# Designing a nanobody against the protease Prp

The nanobody studied here covers a patch of helices, strands and loops on the ribosomal processing cysteine protease Prp from Thermanaerovibrio. Every structure and outcome below is computed, and none comes from a measurement.

Target sequence: MTRVTFFFKGGLIVGFEAVGHSGAAARGEDVVCAAVSTLLQALELGMIQVVGVKNPDFQVDPRKPLRRMVWGQLEGEGWRVLVETVRLSLKSLASSYPKYIVVSEVERNDLSF

Starting nanobody: QVQLQESGGGLVQAGGSLRLSCAASGYTLSNYDLGWYRQAPGKEREFVAAIFSYGLTNYADSVKGRFTISRDNAKNTVYLQMNSLKPEDTAVYYCAAQDAFDMGAGYWGQGTQVTVSS

Numbering is sequential along each chain, with no antibody scheme. All mutations are in the binder, and each mutant is made from and compared with the running best, initially the starting nanobody.

## CDR2 and the target helix

Problem: Binder Tyr54 rests against target Gln41 and Leu45 and hydrogen-bonds to Glu44. What does Tyr54Lys do?

Solution: It is predicted to be harmful. The lysine cannot be placed reliably, so contacts do not explain the result, and a salt bridge to Glu44 cannot be assumed.

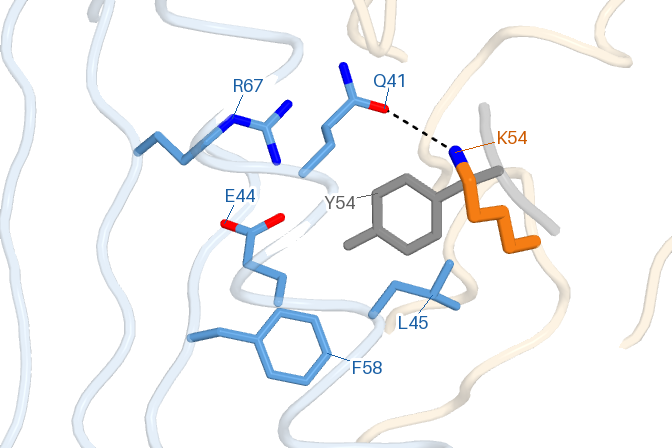
Tyr54Lys near target Gln41, Glu44 and Leu45, with the old side chain gray, the new one orange and target residues blue. Only one of the repeated predictions is pictured each time, with dashes for its possible hydrogen bonds; the text goes by what most predictions agree on, which may be fewer bonds.

Problem: Binder Ser53 hydrogen-bonds to target Gln41. How does Ser53Tyr fare?

Solution: The mutant ranks lower. Tyrosine leans on Gln41 without the hydrogen bond, while binder Asp33 and Ala50 shift from target Val60 to Phe58. The ring may be too bulky here.

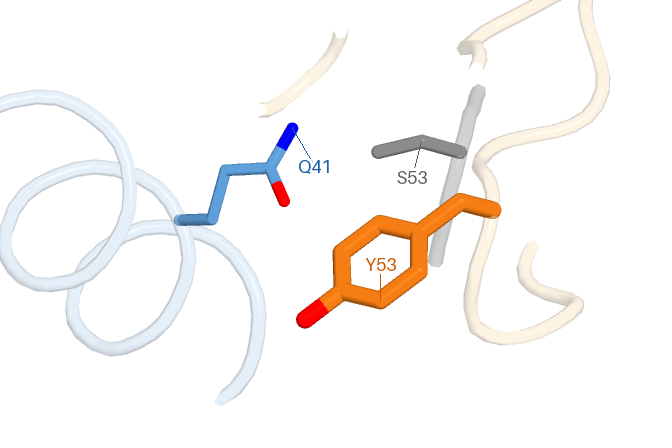
Ser53Tyr beside target Gln41.

## The target loops and the helix face

Problem: Binder Asp99 has no lasting target contact, and Gly106 grazes target Pro62. What follows from Asp99Ser+Gly106Ala?

Solution: The pair is predicted to be harmful. Ser99 finds no steady partner and Ala106 meets Pro62, but binder Asp33 and Tyr37 lose their packing against target Val60. The added methyl may shift the interface, though neither mutation is isolated.

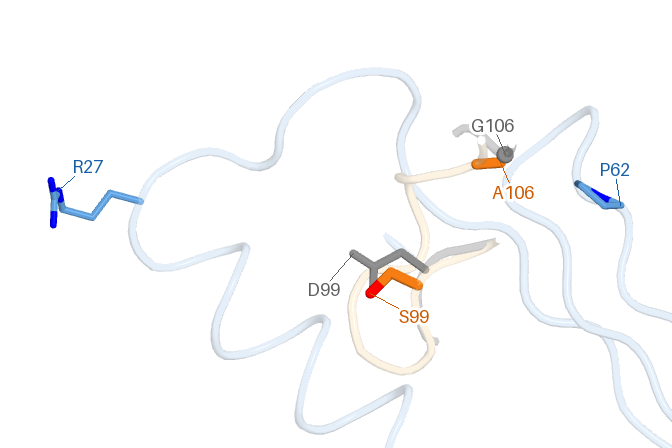
Asp99Ser+Gly106Ala with target Arg27 and Pro62.

Problem: What if Gly106Met alone replaces that light touch on target Pro62?

Solution: This mutant ranks lower. Methionine reaches target Val60, while binder Asp33 and Ala50 lose hold of it, suggesting that the new side chain displaces existing contacts.

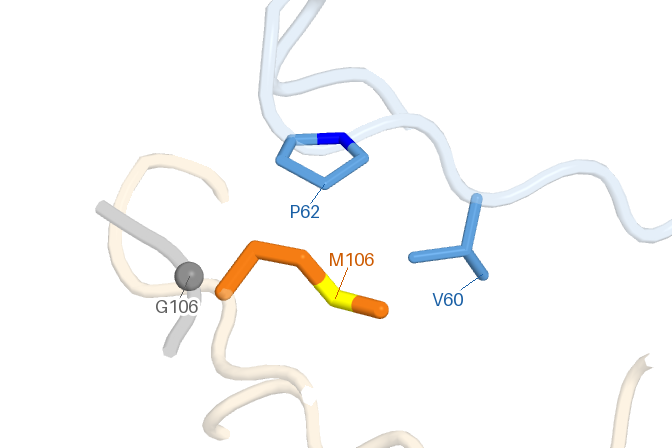
Gly106Met with target Val60 and Pro62.

Problem: Tyr54Gln removes the ring that lies against target Gln41 and Leu45, along with its hydroxyl bonded to Glu44. What is the effect?

Solution: The mutation is predicted to be harmless, without a gain, so tyrosine stays. Glutamine still bonds to Glu44 and touches Leu45, which suggests that a neutral polar side chain can stand in for the ring.

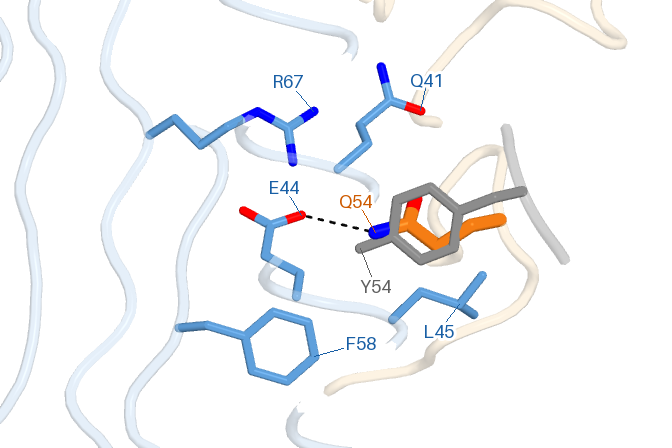
Tyr54Gln near target Gln41, Glu44 and Leu45.

Problem: Binder Gly104 skims target His21 and Pro65. Where does Gly104Ser rank?

Solution: It ranks higher and becomes the running best. Serine only brushes target His21, Gly23 and Pro65, and some packing against target Gln59 and Val60 disappears, so the contacts do not explain the gain. Serine may restrain a flexible CDR3.

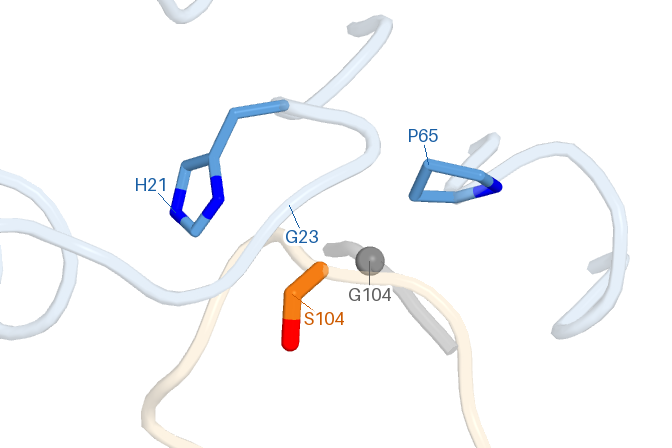
Gly104Ser with target His21, Gly23 and Pro65.

Problem: Binder Ser104 now sits lightly against target His21, Gly23 and Pro65. What does Ser104Leu bring?

Solution: Leucine is predicted to be harmful, although it makes firmer contact with His21. This polar loop edge may suit a small hydroxyl group better than a bulky hydrocarbon.

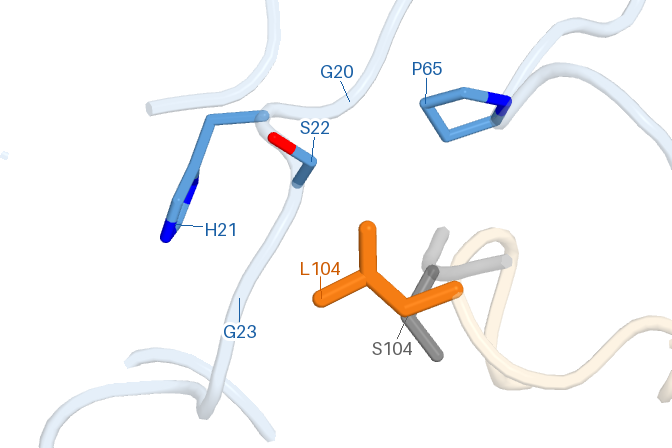
Ser104Leu near target His21, Gly23 and Pro65.

Problem: In the running best, binder Gly106 and target Pro62 share a hydrogen bond between their backbones. How does Gly106Phe compare?

Solution: It ranks lower. The ring covers target Val60 and Pro62, but the backbone bond is gone. Together with the alanine and methionine mutants, this suggests that glycine allows a close approach that side chains disturb.

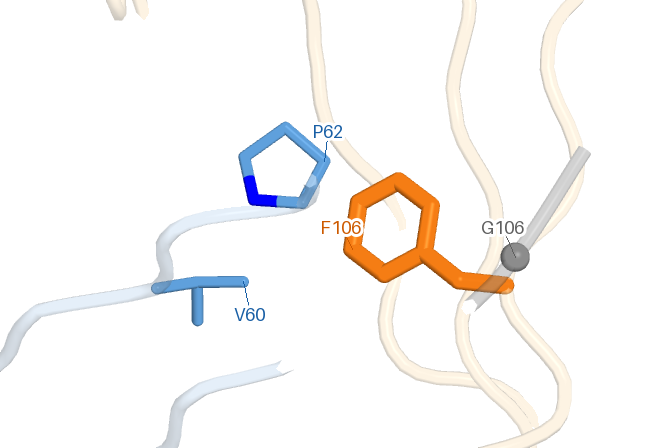
Gly106Phe with target Val60 and Pro62.

Problem: Binder Tyr54 still contacts target Gln41 and Leu45 and bonds to Glu44. What happens with Tyr54Trp?

Solution: The exchange is predicted to be harmful. Tryptophan keeps the packing but hydrogen-bonds to Gln41 instead. Tyrosine and glutamine both reach Glu44, whereas neither tryptophan nor lysine is seen to, so that bond probably matters in this setting.

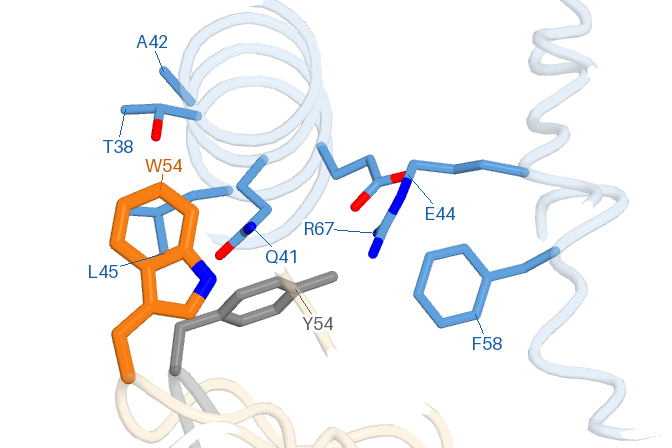
Tyr54Trp near target Gln41, Glu44 and Leu45.

## CDR2 and CDR3 across the strands and helix

Problem: Binder Phe52 lies against target Phe58 and Val60, while binder Gln98 only grazes target Val60, Pro65 and Arg67. What does Phe52Ser+Gln98Met do?

Solution: The pair is predicted to be helpful and joins Ser104 in the running best. Ser52 still touches Phe58, and Met98 settles against target Val60, Pro62 and Arg67, although binder Asp33 loses its salt bridge to Arg67. Methionine plausibly suits this largely nonpolar patch, but the credit cannot be divided between the mutations.

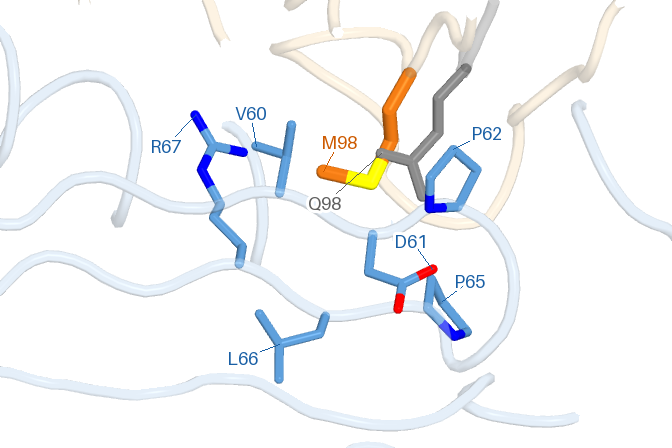
Gln98Met near target Val60, Pro62 and Arg67.

Problem: Binder Phe101 presses against target Thr38 and Gln41. How does Phe101Thr fare?

Solution: The mutant ranks lower. Threonine merely skims target Ala34, Ser37, Thr38 and Gln41, and binder Ser53 loses its hydrogen bond to Gln41. The shorter side chain probably cannot cover the helix as the ring does.

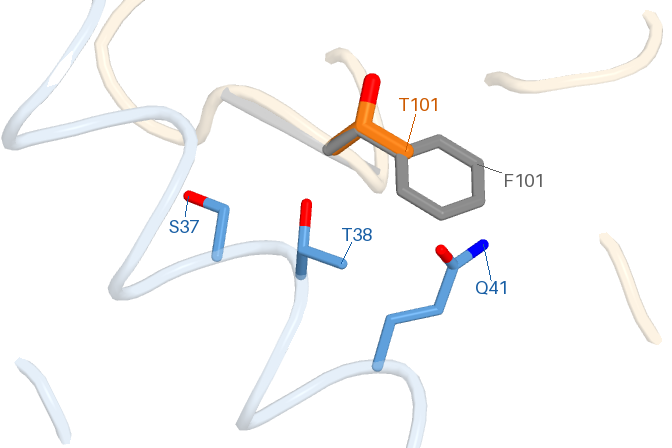
Phe101Thr with target Ser37, Thr38 and Gln41.

Problem: Binder Met103 nestles among target Ala18, Pro65, Leu66 and Arg67, with its backbone bonded to Ser37. What is the effect of Met103Ile?

Solution: It is predicted to be harmful. Isoleucine keeps the backbone bond, Pro65 and Leu66, but trades Ala18 and Arg67 for target Cys33. The site seems to favor methionine's long, flexible chain over a shorter, branched one.

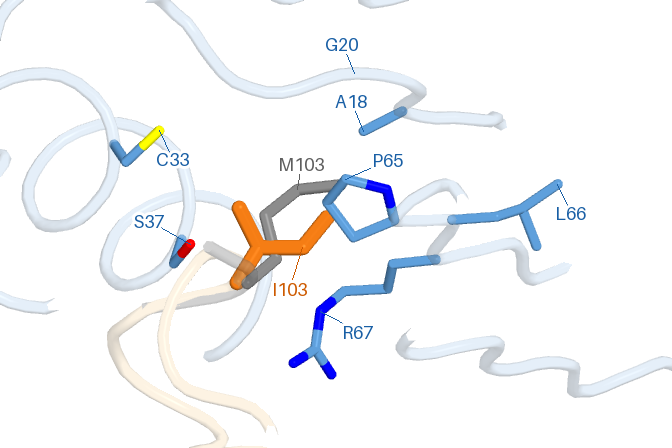
Met103Ile near target Ala18, Cys33, Pro65, Leu66 and Arg67.

Problem: Binder Tyr107 makes only glancing contact with target Arg27 and Pro62. Where does Tyr107Arg rank?

Solution: It ranks about level and is not carried forward. Arginine has no steady target partner, so this position probably contributes little to the interface.

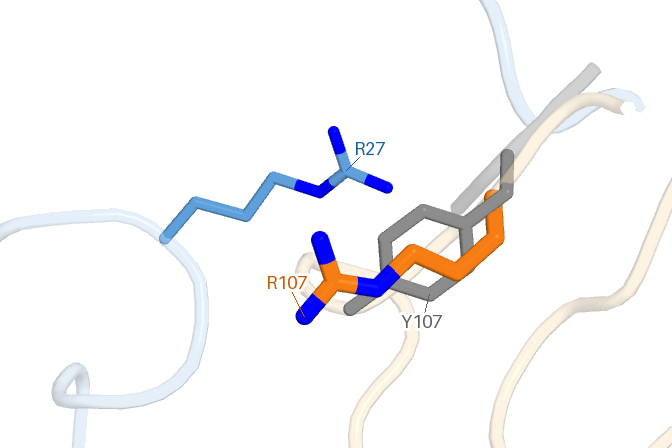
Tyr107Arg with target Arg27.

Problem: Binder Ser52 touches target Phe58, and binder Ser53 hydrogen-bonds to target Gln41. What comes of Ser52His+Ser53Trp?

Solution: Together they rank lower. His52 keeps Phe58 and bonds to target Glu44, while Trp53 both bonds to and leans on Gln41. However, binder Tyr54 loses its bond to Glu44, and the backbone of binder Ala100 releases target Arg67. Crowding is plausible, but this mutant alone cannot show which mutation is responsible.

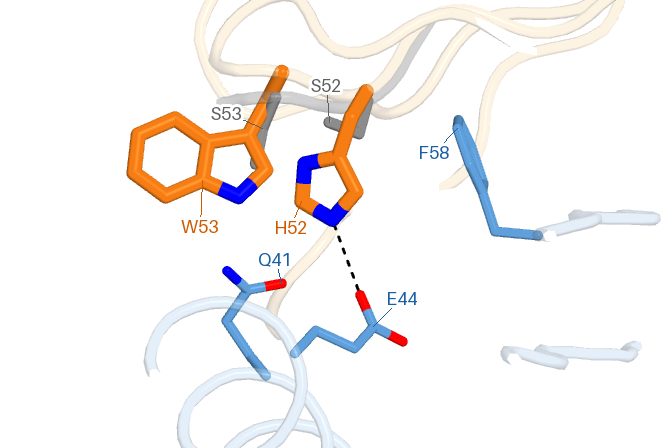
Ser52His+Ser53Trp with target Gln41, Glu44 and Phe58.

Problem: Binder Phe101 covers target Thr38 and Gln41, and binder Met103 reaches target Ala18, Pro65, Leu66 and Arg67. How do the mutations combine in Phe101Thr+Met103Ile?

Solution: This mutant ranks far lower. Thr101 makes only faint contacts, and Ile103 again gives up Ala18 and Arg67 for target Cys33. Each mutation is unfavorable alone, and their packing losses appear to accumulate, even though the salt bridge from binder Asp33 to Arg67 returns.

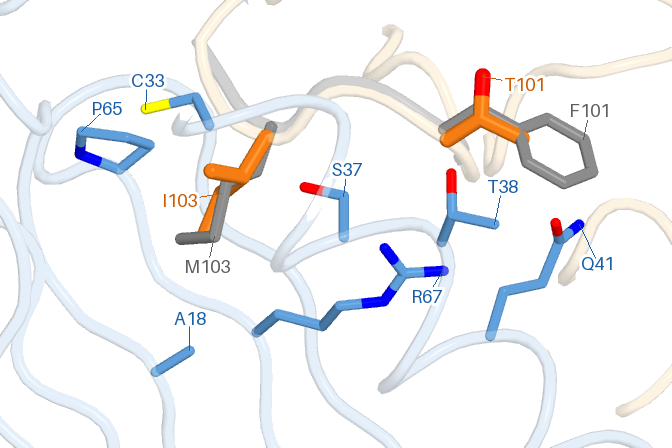
Phe101Thr+Met103Ile near target Ala18, Cys33, Thr38 and Gln41.

## Around target Pro62, Gln41 and Phe58

Problem: Binder Ala96, at the base of CDR3, rests on target Pro62. What does Ala96Ile do?

Solution: Isoleucine is predicted to be helpful and enters the running best. It too contacts Pro62. Binder Asp33 regains its salt bridge to target Arg67 and binder Phe47 meets target Gln59, while the backbone of binder Ala100 loses its bond to Arg67. The larger nonpolar side chain may fill the space beside the proline ring more completely.

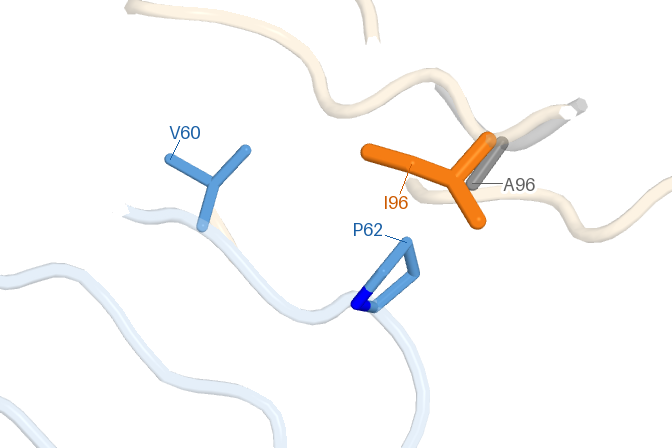
Ala96Ile with target Val60 and Pro62.

Problem: Binder Ala100 brushes target Ser37, Gln41 and Arg67. How does Ala100Val compare?

Solution: The mutation is predicted to be harmless, and alanine stays. Valine leans on Gln41 and its backbone bonds to Arg67, but binder Asp33 loses its salt bridge and sits near the similarly charged target Glu44. Gains and losses may cancel.

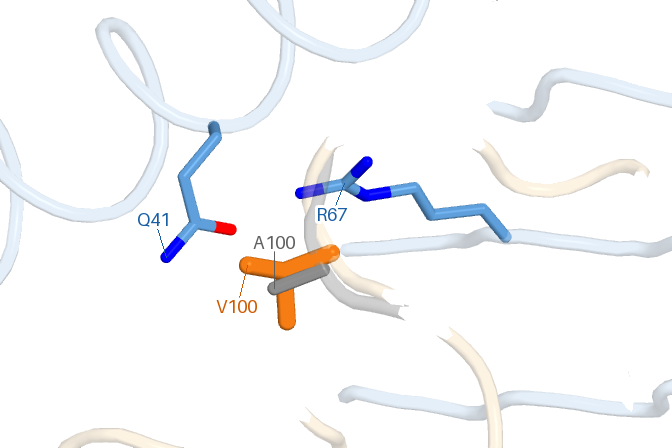
Ala100Val with target Gln41 and Arg67.

Problem: Binder Ser52 lies against target Phe58. What happens with Ser52His on its own?

Solution: It ranks about the same, so serine is kept. Histidine contacts target Glu44, Ile48 and Phe58 and hydrogen-bonds to Glu44, while binder Tyr54 loses its own bond there. One donor seems simply to replace another. This points to Trp53 as the likelier problem in Ser52His+Ser53Trp, although the background now includes Ile96.

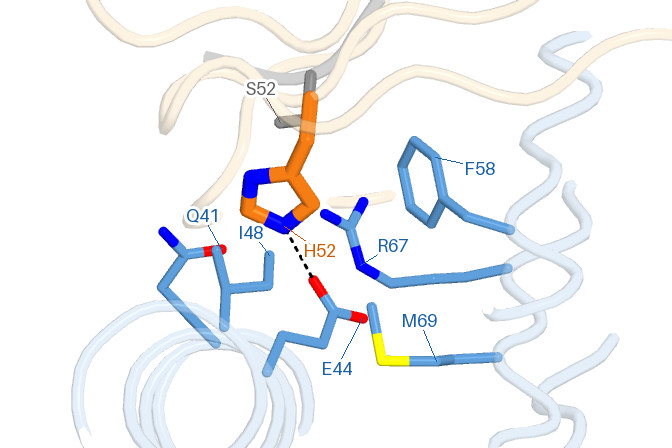
Ser52His near target Glu44, Ile48 and Phe58.

## The whole interface

The overall best design carries Phe52Ser+Ala96Ile+Gln98Met+Gly104Ser. It ranks far higher than the starting nanobody, and its interface is predicted with confidence.

Final sequence: QVQLQESGGGLVQAGGSLRLSCAASGYTLSNYDLGWYRQAPGKEREFVAAISSYGLTNYADSVKGRFTISRDNAKNTVYLQMNSLKPEDTAVYYCIAMDAFDMSAGYWGQGTQVTVSS

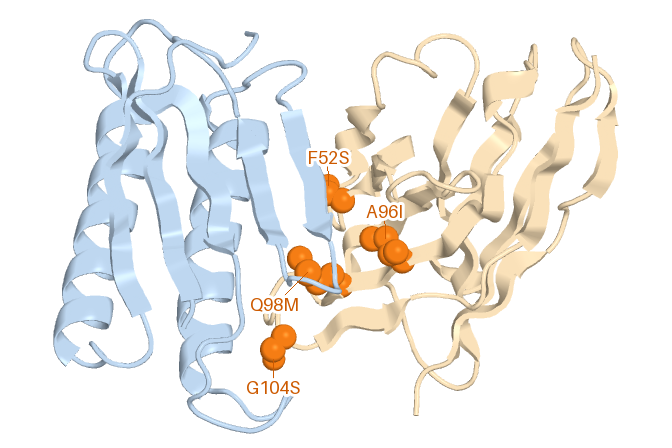
The final complex, with the target pale blue, the binder pale orange and the side chains that differ from the start as orange spheres.

Around target Val60 and Pro62, the predictions favor substantial nonpolar side chains: binder Ile96 and Met98, the latter assessed only together with Ser52. Binder Asp33, Tyr37, Leu56, Asn58 and Trp108 also line the target's strands and adjoining loops, but their preferences are untested.

Along the helix, the predictions favor a large ring at binder position 101, against target Thr38 and Gln41, and a neutral hydrogen-bonding side chain at 54, tyrosine or glutamine, that reaches target Glu44. Position 103 does better with a long, unbranched chain extending to target Ala18. Position 104 favors a small polar serine, which in the final model bonds to the backbone of target Gly28 and touches Cys33. Binder positions 52, 100 and 107 tolerate some variation.

The predictions argue against bulk at binder positions 53, 104 and 106, lysine or tryptophan at 54, and especially shortening 101 and 103 together. On this surface, a new contact is worth weighing against the existing ones it may displace.